# Substitutions in a minibinder against a LytTR family protein

The starting design is a 93-residue minibinder that rests strands and a helix against a mostly β-strand surface of its target. That target is a LytTR family transcriptional regulator DNA-binding domain-containing protein from Telluribacter sp., and the sequence used may be a single domain of it.

Target sequence: MRLLNQRHEATLVYIGSFTSIIPQEVIRLEAQRNYTLVYQANGRQLLVSRTLKVVEEALQVHIPLLRISRKEAINLMHVQKHLEDGDLLLHDQSRVTPSRRKVKTVKWHLLRKQLYH

Starting binder: MKITLRLEDEKGNTAEVEIKRVGKKIYLEATYKSNGPSTLNALDNRPFDPGVTEDDTEEEVEAKIRKAMLDLKDVIERILKRQGYEVVELKIQ

Predicted complex (target, then binder):
Amino acid sequence: MRLLNQRHEATLVYIGSFTSIIPQEVIRLEAQRNYTLVYQANGRQLLVSRTLKVVEEALQVHIPLLRISRKEAINLMHVQKHLEDGDLLLHDQSRVTPSRRKVKTVKWHLLRKQLYH
Amino acid sequence: MKITLRLEDEKGNTAEVEIKRVGKKIYLEATYKSNGPSTLNALDNRPFDPGVTEDDTEEEVEAKIRKAMLDLKDVIERILKRQGYEVVELKIQ
Repeated sequence: MRLLNQRHEATLVYIGSFTSIIPQEVIRLEAQRNYTLVYQANGRQLLVSRTLKVVEEALQVHIPLLRISRKEAINLMHVQKHLEDGDLLLHDQSRVTPSRRKVKTVKWHLLRKQLYH
Repeated sequence: MKITLRLEDEKGNTAEVEIKRVGKKIYLEATYKSNGPSTLNALDNRPFDPGVTEDDTEEEVEAKIRKAMLDLKDVIERILKRQGYEVVELKIQ
């Protein structure tokens, strides 16, 4: 039965540049100067004229975003695998590298994500 | 002010990107042409906010828009180059 309780109805969240998105579609966020590049599950990338921090704040109440460096935040729902070299493989097959300061935080959140299931 | 980029990749795909002022906003328009199954492209057509406020003078508005358009051009160029494109023409009018 594919009928779910609809706790996950698509909700549009405004993230700037006259753009609203479905938060669950977000795979990761990447800072590009004073813009943010939003990677989505449909393979599209959306550029918005807001900083990573602002976009992250708009989305983090809807999805489990984790900042892994000054330039990147990831959606933990889209982490496929934590690789041996410390990189993260995401569901779109992209690889991201946590900053050295974030390695322990990433490990803690991935363990918590597994337990939270 | 208007900025136009023409780009090509090794597979013969082309992109034409136009950045132009529309009032107190910046509009990005991108057209992609492919000879086969295309990889989805990232850059949707839409307005961008250059950070103009009601307190800005006309001179400050112009400066903010010009800076934002040039910054956006650099960002778009970087993004598309990572996707395999090379810039074959750049016009700033």

The binder's Phe48, Leu72, Val75 and Ile79 cover a hydrophobic patch formed by the target's Tyr35, Leu37 and Leu47. Along the binder's helix, Asp71 and Asp74 form salt bridges with target Arg33, Arg78 hydrogen-bonds to target Gln32, and Arg82 pairs with target Glu30 and Tyr39. From the binder's strands, Asp44 forms a salt bridge with target Arg44, while Lys25 and Pro47 lie against target Phe18.

All structures and binding effects described here are computed, and none has been measured.

## 1. D44E, R46K and D71Q

Q: What happens when the binder takes D44E, R46K and D71Q together?

A: Predicted binding is about the same, and the starting design remains the parent, the design on which the next variant is built. The salt bridges to target Arg44 and Arg33 from positions 44 and 71 disappear, and Lys46 only grazes the target. Binder Leu43 gains contact with target Leu47, so either that compensates or the lost pairings contribute little.

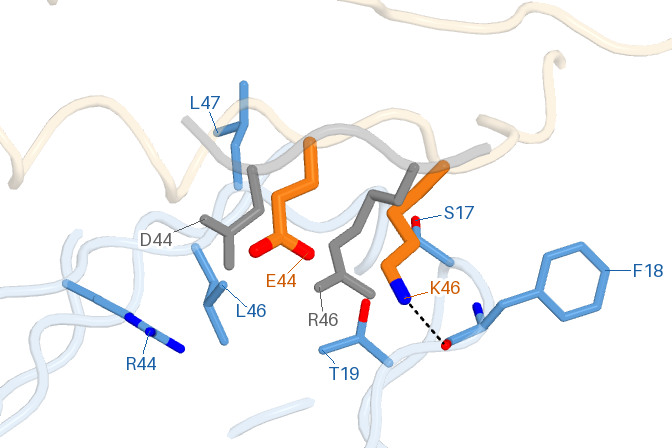
R46K and D44E near target Phe18, Arg44 and Leu46, with old side chains in gray, new ones in orange and target residues in blue. These views use one predicted model apiece and draw its polar contacts as dashes; a bond that most other predictions lack is treated as absent in the text.

## 2. L43H, P47D and F48Y

Q: How do the strand substitutions L43H, P47D and F48Y fare?

A: The variant is predicted to bind far more weakly, and it cannot be placed reliably on the target. In the parent, Pro47 meets target Phe18 and Phe48 meets target Tyr35, Leu47 and Val48. Added polarity may suit these surfaces poorly, but no single substitution can be blamed.

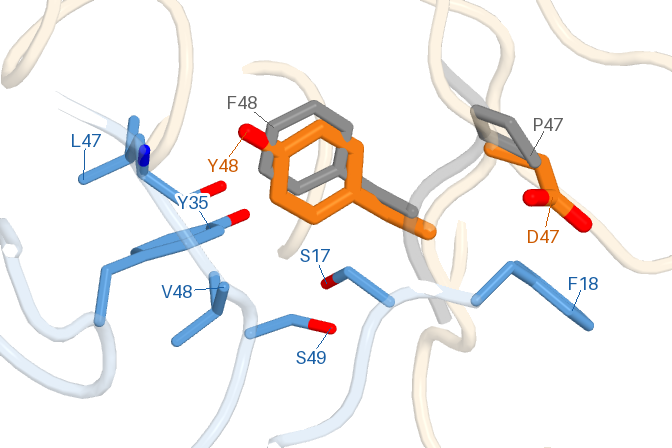
F48Y and P47D overlaid on the parent's pose, near target Phe18, Tyr35 and Leu47.

## 3. R46M

Q: Does removing a positive charge with R46M matter?

A: Predicted binding hardly moves, so the parent stays. Arg46 lies against target Leu46, whereas methionine meets target Ser17. Binder Ala42 takes up contact with target Leu46 and binder Thr39 gains a backbone hydrogen bond to target Gln45, apparently an even trade.

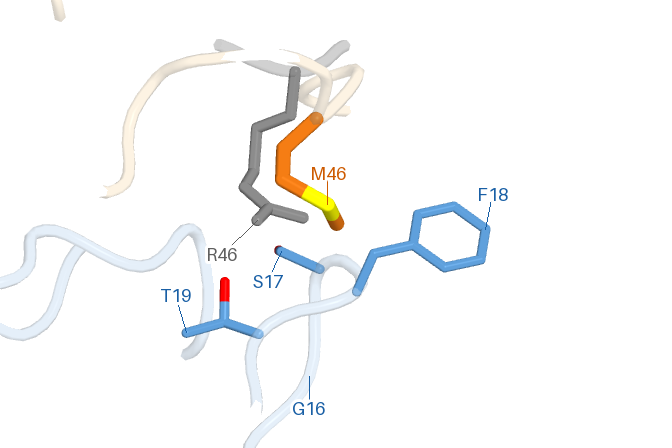
R46M near target Ser17, Phe18 and Thr19, with the parent overlaid on the new pose.

## 4. I79M

Q: What does I79M do in the binder's helix?

A: Much weaker binding is predicted, with no dependable pose. The parent's Ile79 sits against target Leu37 and Leu47. Methionine is also hydrophobic but is unbranched and more flexible, which suggests that this site depends on shape as well as hydrophobicity.

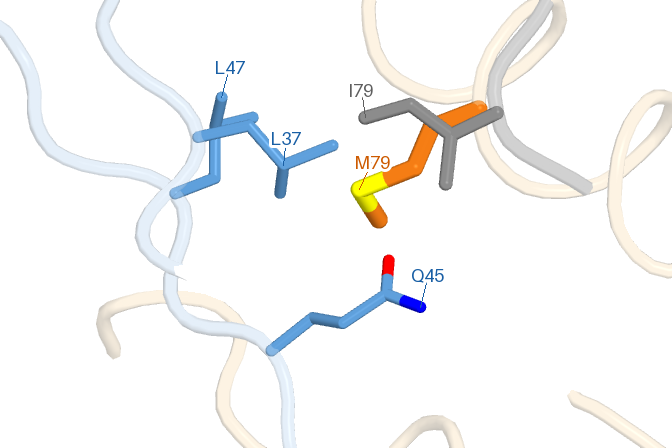
I79M beside target Leu37, Gln45 and Leu47.

## 5. L72Y

Q: What comes of adding an aromatic ring to the helix with L72Y?

A: This variant is predicted to bind more weakly. Leu72 touches target Tyr35, and tyrosine keeps that contact while also reaching target Leu47. The contacts alone do not explain the loss, though a rigid ring may fit less comfortably than leucine.

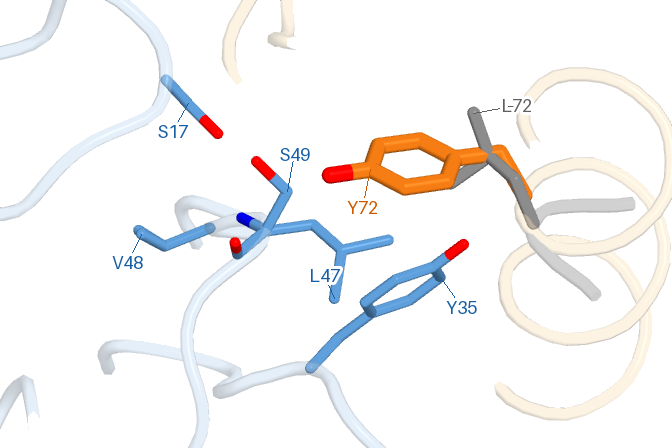
L72Y beside target Tyr35 and Leu47.

## 6. D49T

Q: How does the loop substitution D49T affect the design?

A: It leaves predicted binding essentially unchanged and is not kept. Asp49 only brushes target Ser49, and threonine makes no lasting contact, so little seems to be at stake in this pose. Binder Leu43 gains contact with target Leu47 without evident benefit.

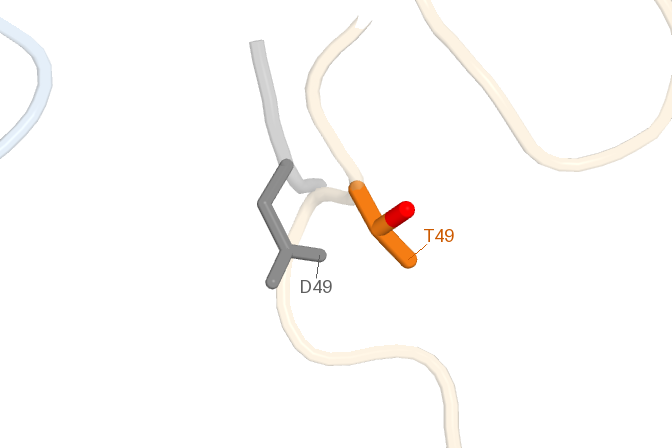
D49T with the parent overlaid on the new pose and no target residue near enough to draw.

## 7. F48P

Q: What if F48P puts a proline into a binder strand?

A: The variant is predicted to bind about as tightly as the parent, which stays. Proline retains the contact with target Tyr35 and exchanges target Leu47 and Val48 for target Ser49. Despite its central location, the phenylalanine ring appears dispensable.

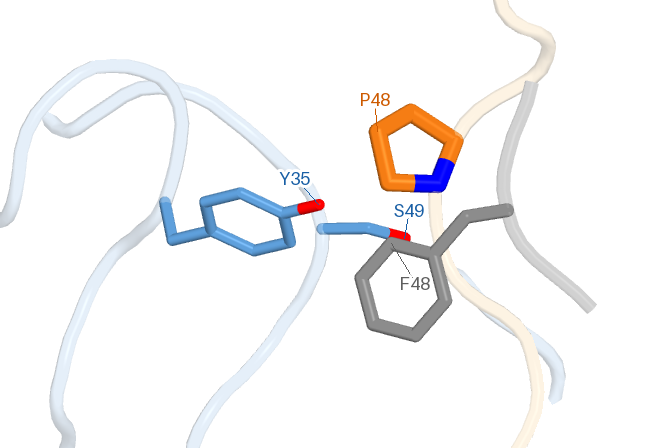
F48P near target Tyr35 and Ser49, with the parent overlaid on the new pose.

## 8. I79W

Q: How does the helix respond to a much larger side chain, I79W?

A: The prediction is weaker binding. Tryptophan keeps target Leu37 and hydrogen-bonds to target Gln45, but gives up target Leu47. Binder Leu43 now meets that leucine and binder Phe48 reaches target Ser49, yet these additions apparently cannot replace isoleucine's fit.

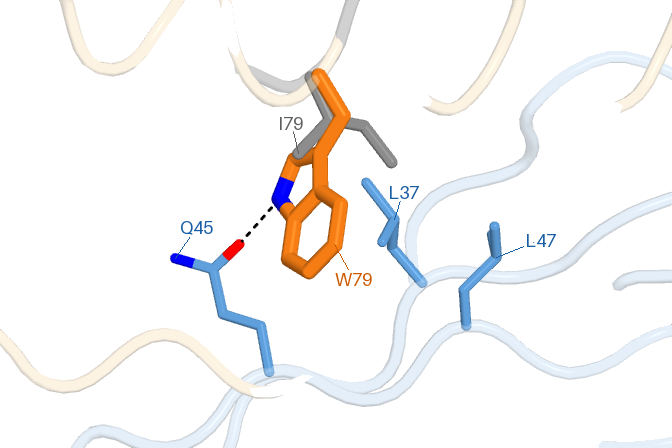
I79W beside target Leu37, Gln45 and Leu47.

## 9. I79V

Q: And a smaller side chain at the same place, I79V?

A: It too is predicted to bind more weakly. Valine keeps isoleucine's branching but is one carbon shorter, and it touches target Leu37 without reaching target Leu47. Taken with methionine and tryptophan, this suggests that both length and shape matter for spanning the two leucines.

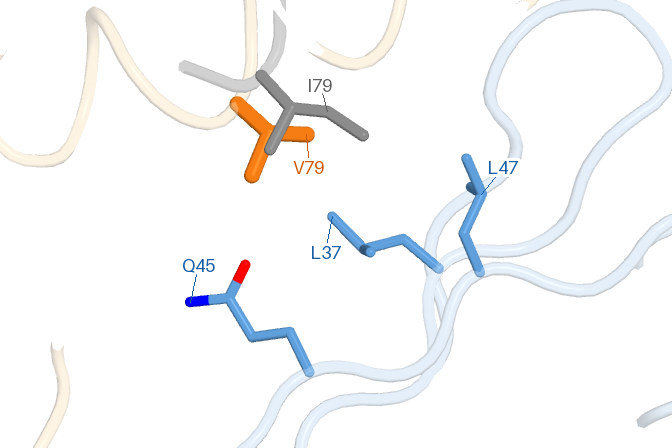
I79V beside target Leu37, Gln45 and Leu47.

## 10. L72F

Q: What is the effect of L72F, a ring without tyrosine's hydroxyl?

A: Predicted binding weakens. Phe72 still meets target Tyr35, but binder Phe48 loses its own contact with that residue. Since both aromatic replacements fall short, ring bulk is a likelier cause than the hydroxyl.

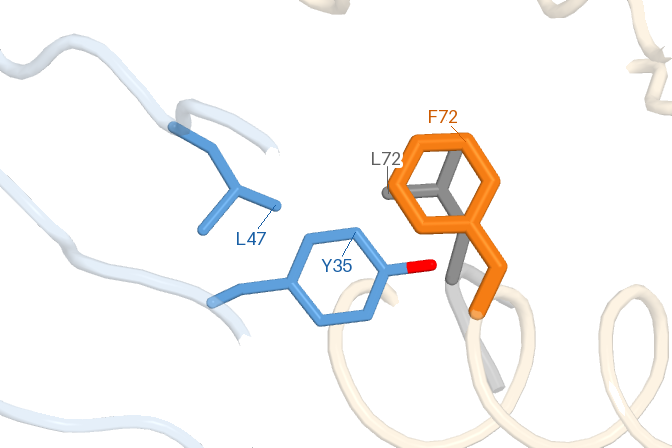
L72F next to target Tyr35 and Leu47.

## 11. L40Y, V75Y and I79D

Q: What follows from L40Y in a loop with V75Y and I79D in the helix?

A: The combination is predicted to bind far more weakly, and no trustworthy pose emerges. In the parent, Leu40 touches target Gly43 and Val75 fits against target Gln32, Arg33 and Leu47. Asp79 would bring a charge to the target's leucines and Tyr75 could crowd its site, but their effects cannot be separated.

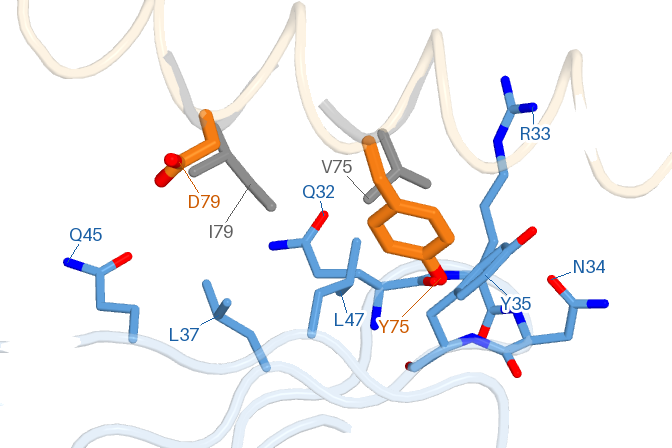
V75Y and I79D overlaid on the parent's pose, near target Arg33, Tyr35, Leu37 and Leu47.

## 12. L43S

Q: What does the strand substitution L43S do alone?

A: Predicted binding falls sharply, leaving the pose uncertain. Leu43 only skims target Gln45 in the parent, so its direct contacts do not explain the result. Leucine may help hold the binder's strand in place in a way that small, polar serine cannot.

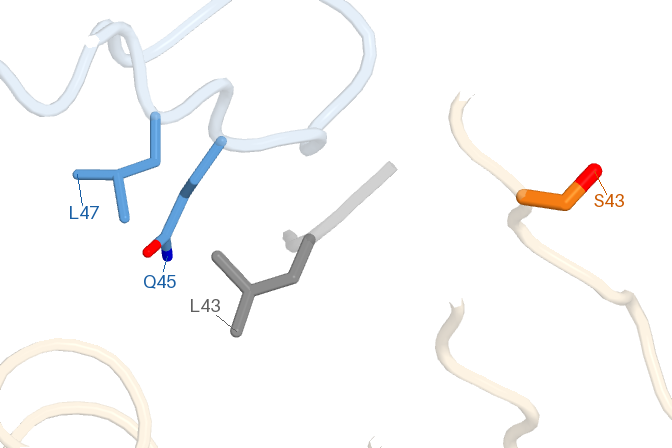
L43S overlaid on the parent's pose, near target Gln45 and Leu47.

## 13. D71E

Q: Does lengthening an acidic helix residue with D71E make a difference?

A: No appreciable change in binding is predicted, and the parent stays. Asp71's salt bridge to target Arg33 gives way to a glancing contact with target Tyr35. As in variant 1, that bridge seems expendable, which is common for charge pairs that compete with water.

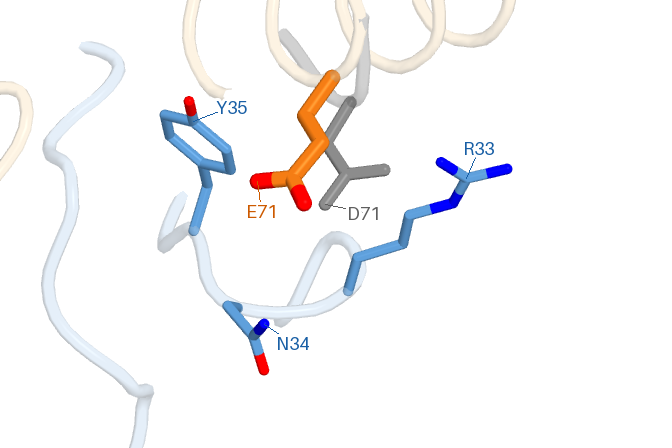
D71E near target Arg33, Asn34 and Tyr35.

## 14. F48I

Q: What happens when F48I puts a branched side chain on the strand?

A: The variant is predicted to bind more tightly and becomes the parent. Ile48 only lightly touches target Phe18, Tyr35, Leu47 and Ser49, but neighbouring binder Asp49 now rests against target Ser17 and Phe18 and forms a salt bridge with target Arg50. The gain may come from the adjoining loop settling differently. Proline brings no such gain, so isoleucine's shape or strand preference probably matters beyond removal of the ring.

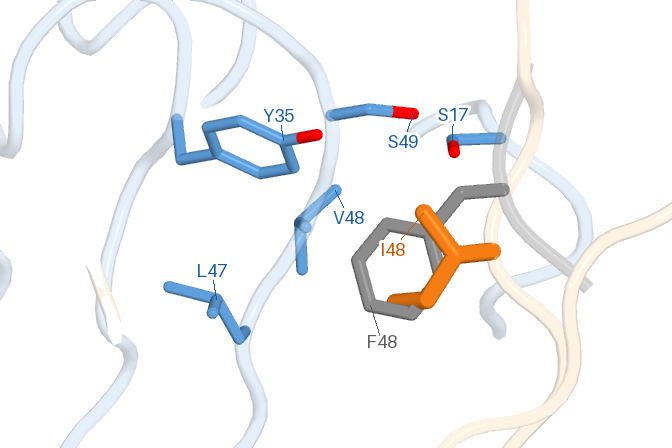
F48I among target Ser17, Tyr35, Leu47, Val48 and Ser49.

## 15. N41T, R46Q and P50A

Q: With F48I in place, how do N41T, R46Q and P50A fare?

A: Together they are predicted to weaken binding and are dropped. Position 41's backbone hydrogen bond moves from target Gly43 to target Gln45. Gln46 keeps a bond to the backbone of target Leu47 but loses target Thr19, while position 50 makes no steady contact either way. Binder Lys25 also loses target Phe18, and binder Asp44 loses target Arg44 and Gln45, which may outweigh new contacts by binder Leu43 and Ile48.

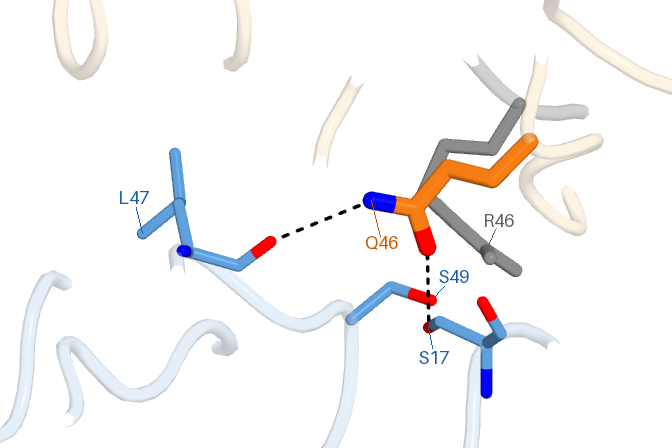
R46Q near target Ser17, Leu47 and Ser49, with the parent overlaid on the new pose.

## 16. S38E, N41T and R46Q

Q: What if N41T and R46Q come with the loop substitution S38E instead?

A: This variant is predicted to bind far more tightly, and all three substitutions join F48I in the new parent. Gln46 gives up target Ser17 and Thr19 to lie along target Leu46 and Leu47, still bonding to the latter's backbone. Thr41 only grazes the target. Binder Ile48 settles against target Leu47 as binder Leu72 and Val75 leave it, and the salt bridge to target Arg50 is lost.

The only differences from variant 15 are Glu38 and the retained Pro50. Neither position shows a steady target contact when substituted, so direct contacts do not explain the reversal, and the credit belongs to the combination.

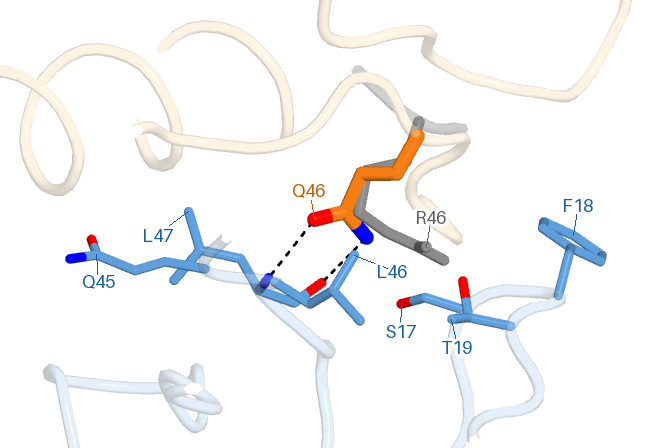
R46Q among target Ser17, Thr19, Leu46 and Leu47.

## 17. L43Y, R82D and Q83F

Q: How does this parent take L43Y in a strand with R82D and Q83F in the helix?

A: Far weaker binding is predicted, without a reliable pose. The parent's Arg82 pairs with target Glu30 and Tyr39, and its Gln83 hydrogen-bonds to target Gln45. Aspartate would face a like charge, and phenylalanine's side chain cannot make that hydrogen bond. Replacing Leu43, which touches the target only lightly, could also contribute.

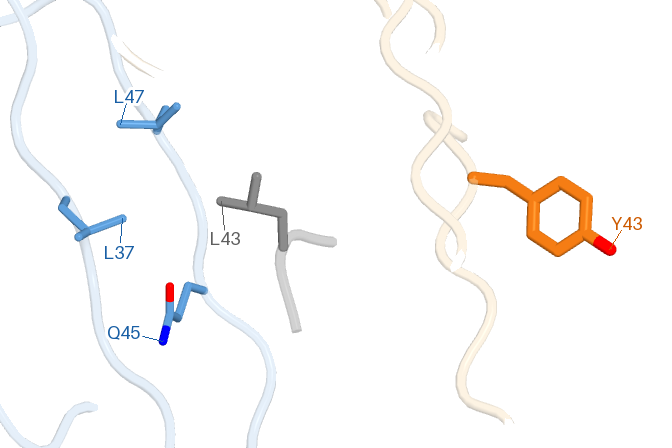
L43Y overlaid on the parent's pose, near target Leu37, Gln45 and Leu47.

## 18. D44K, P47A and V75T

Q: What do D44K and P47A in the strands do alongside V75T in the helix?

A: The variant is predicted to bind much more weakly, and the binder shifts. Positions 44 and 47 lose steady contact with the target, while position 75 moves from target Arg33 and Tyr35 to target Leu47. Binder Ala42 loses its backbone hydrogen bonds and binder Lys25 leaves target Phe18, although a few contacts form elsewhere. Repulsion between Lys44 and target Arg44 is one possible cause among the three changes.

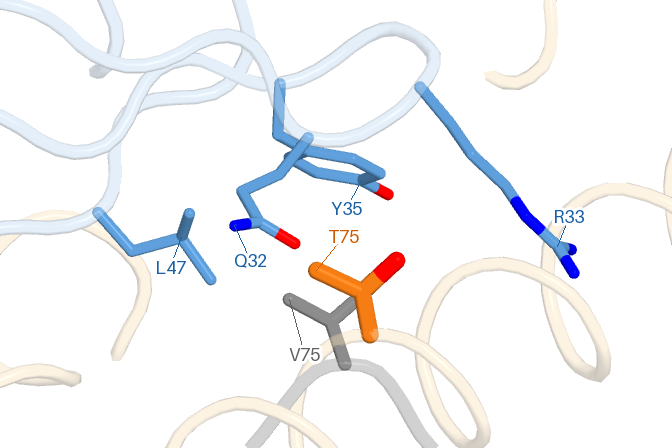
V75T near target Gln32, Arg33, Tyr35 and Leu47.

## 19. A42E

Q: What results when A42E places an acid near target Arg44?

A: Predicted binding is far weaker, so the parent stays. Glu42 forms a salt bridge with that arginine, but the pose shifts and its backbone partners change from target Gly43 and Gln45 to target Gln45 and Leu47. Binder Asp44 loses target Arg44 and Gln45, and binder Lys25 loses target Phe18. The new charge pair seems to come at the cost of the strand's alignment.

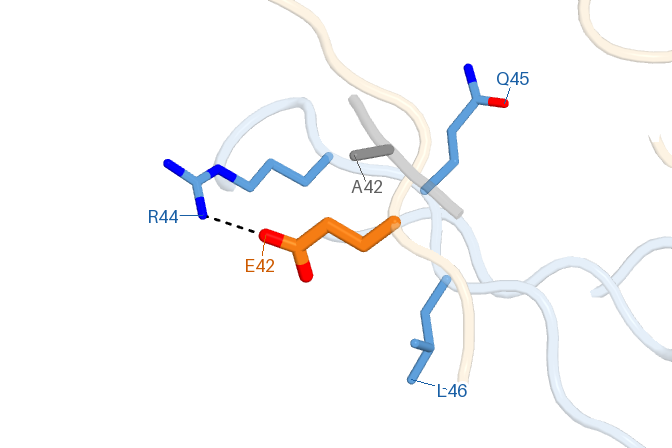
A42E near target Arg44, Gln45 and Leu46, with the parent overlaid on the new pose.

## The final design

The best design is variant 16, carrying S38E, N41T, R46Q and F48I. It is predicted to bind far more tightly than the starting design, and its interface is modelled with confidence.

Final binder: MKITLRLEDEKGNTAEVEIKRVGKKIYLEATYKSNGPETLTALDNQPIDPGVTEDDTEEEVEAKIRKAMLDLKDVIERILKRQGYEVVELKIQ

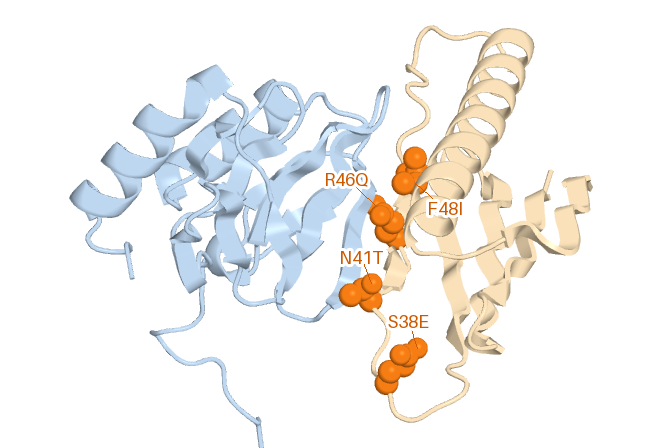
The final complex, with the target in pale blue, the binder in pale orange and the S38E, N41T, R46Q and F48I side chains as orange spheres.

## What this target wants from a binder

The predictions favor closely fitted aliphatic side chains over the target's Tyr35, Leu37 and Leu47. On the binder, that means isoleucine at 79, leucine at 72 and isoleucine at 48, with Val75 alongside, although position 75 is never changed alone. Aromatic rings at 72 are best avoided, as are longer, bulkier or shorter replacements at 79.

They also favor a binder strand paired with the backbone of target Gly43 and Gln45, with a small alanine at 42, a hydrophobic leucine at 43 and Asp44 continuing the pairing. Nearby, binder Gln46 bonds to the backbone of target Leu47, and is favored in the company of Glu38, Thr41 and Pro50. Serine at 43 and glutamate at 42 each carry a large predicted cost.

Around the rim, the favored design keeps Lys25, Pro47 and Asp49 against target Phe18, and offers the polar side chains of Arg78, Arg82 and Gln83 to target Gln32, Glu30, Tyr39 and Gln45. Their separate contributions remain uncertain, and the salt bridge from binder position 71 appears optional. Overall, the predictions favor preserving hydrophobic fit and strand alignment over adding bulk or another charge pair.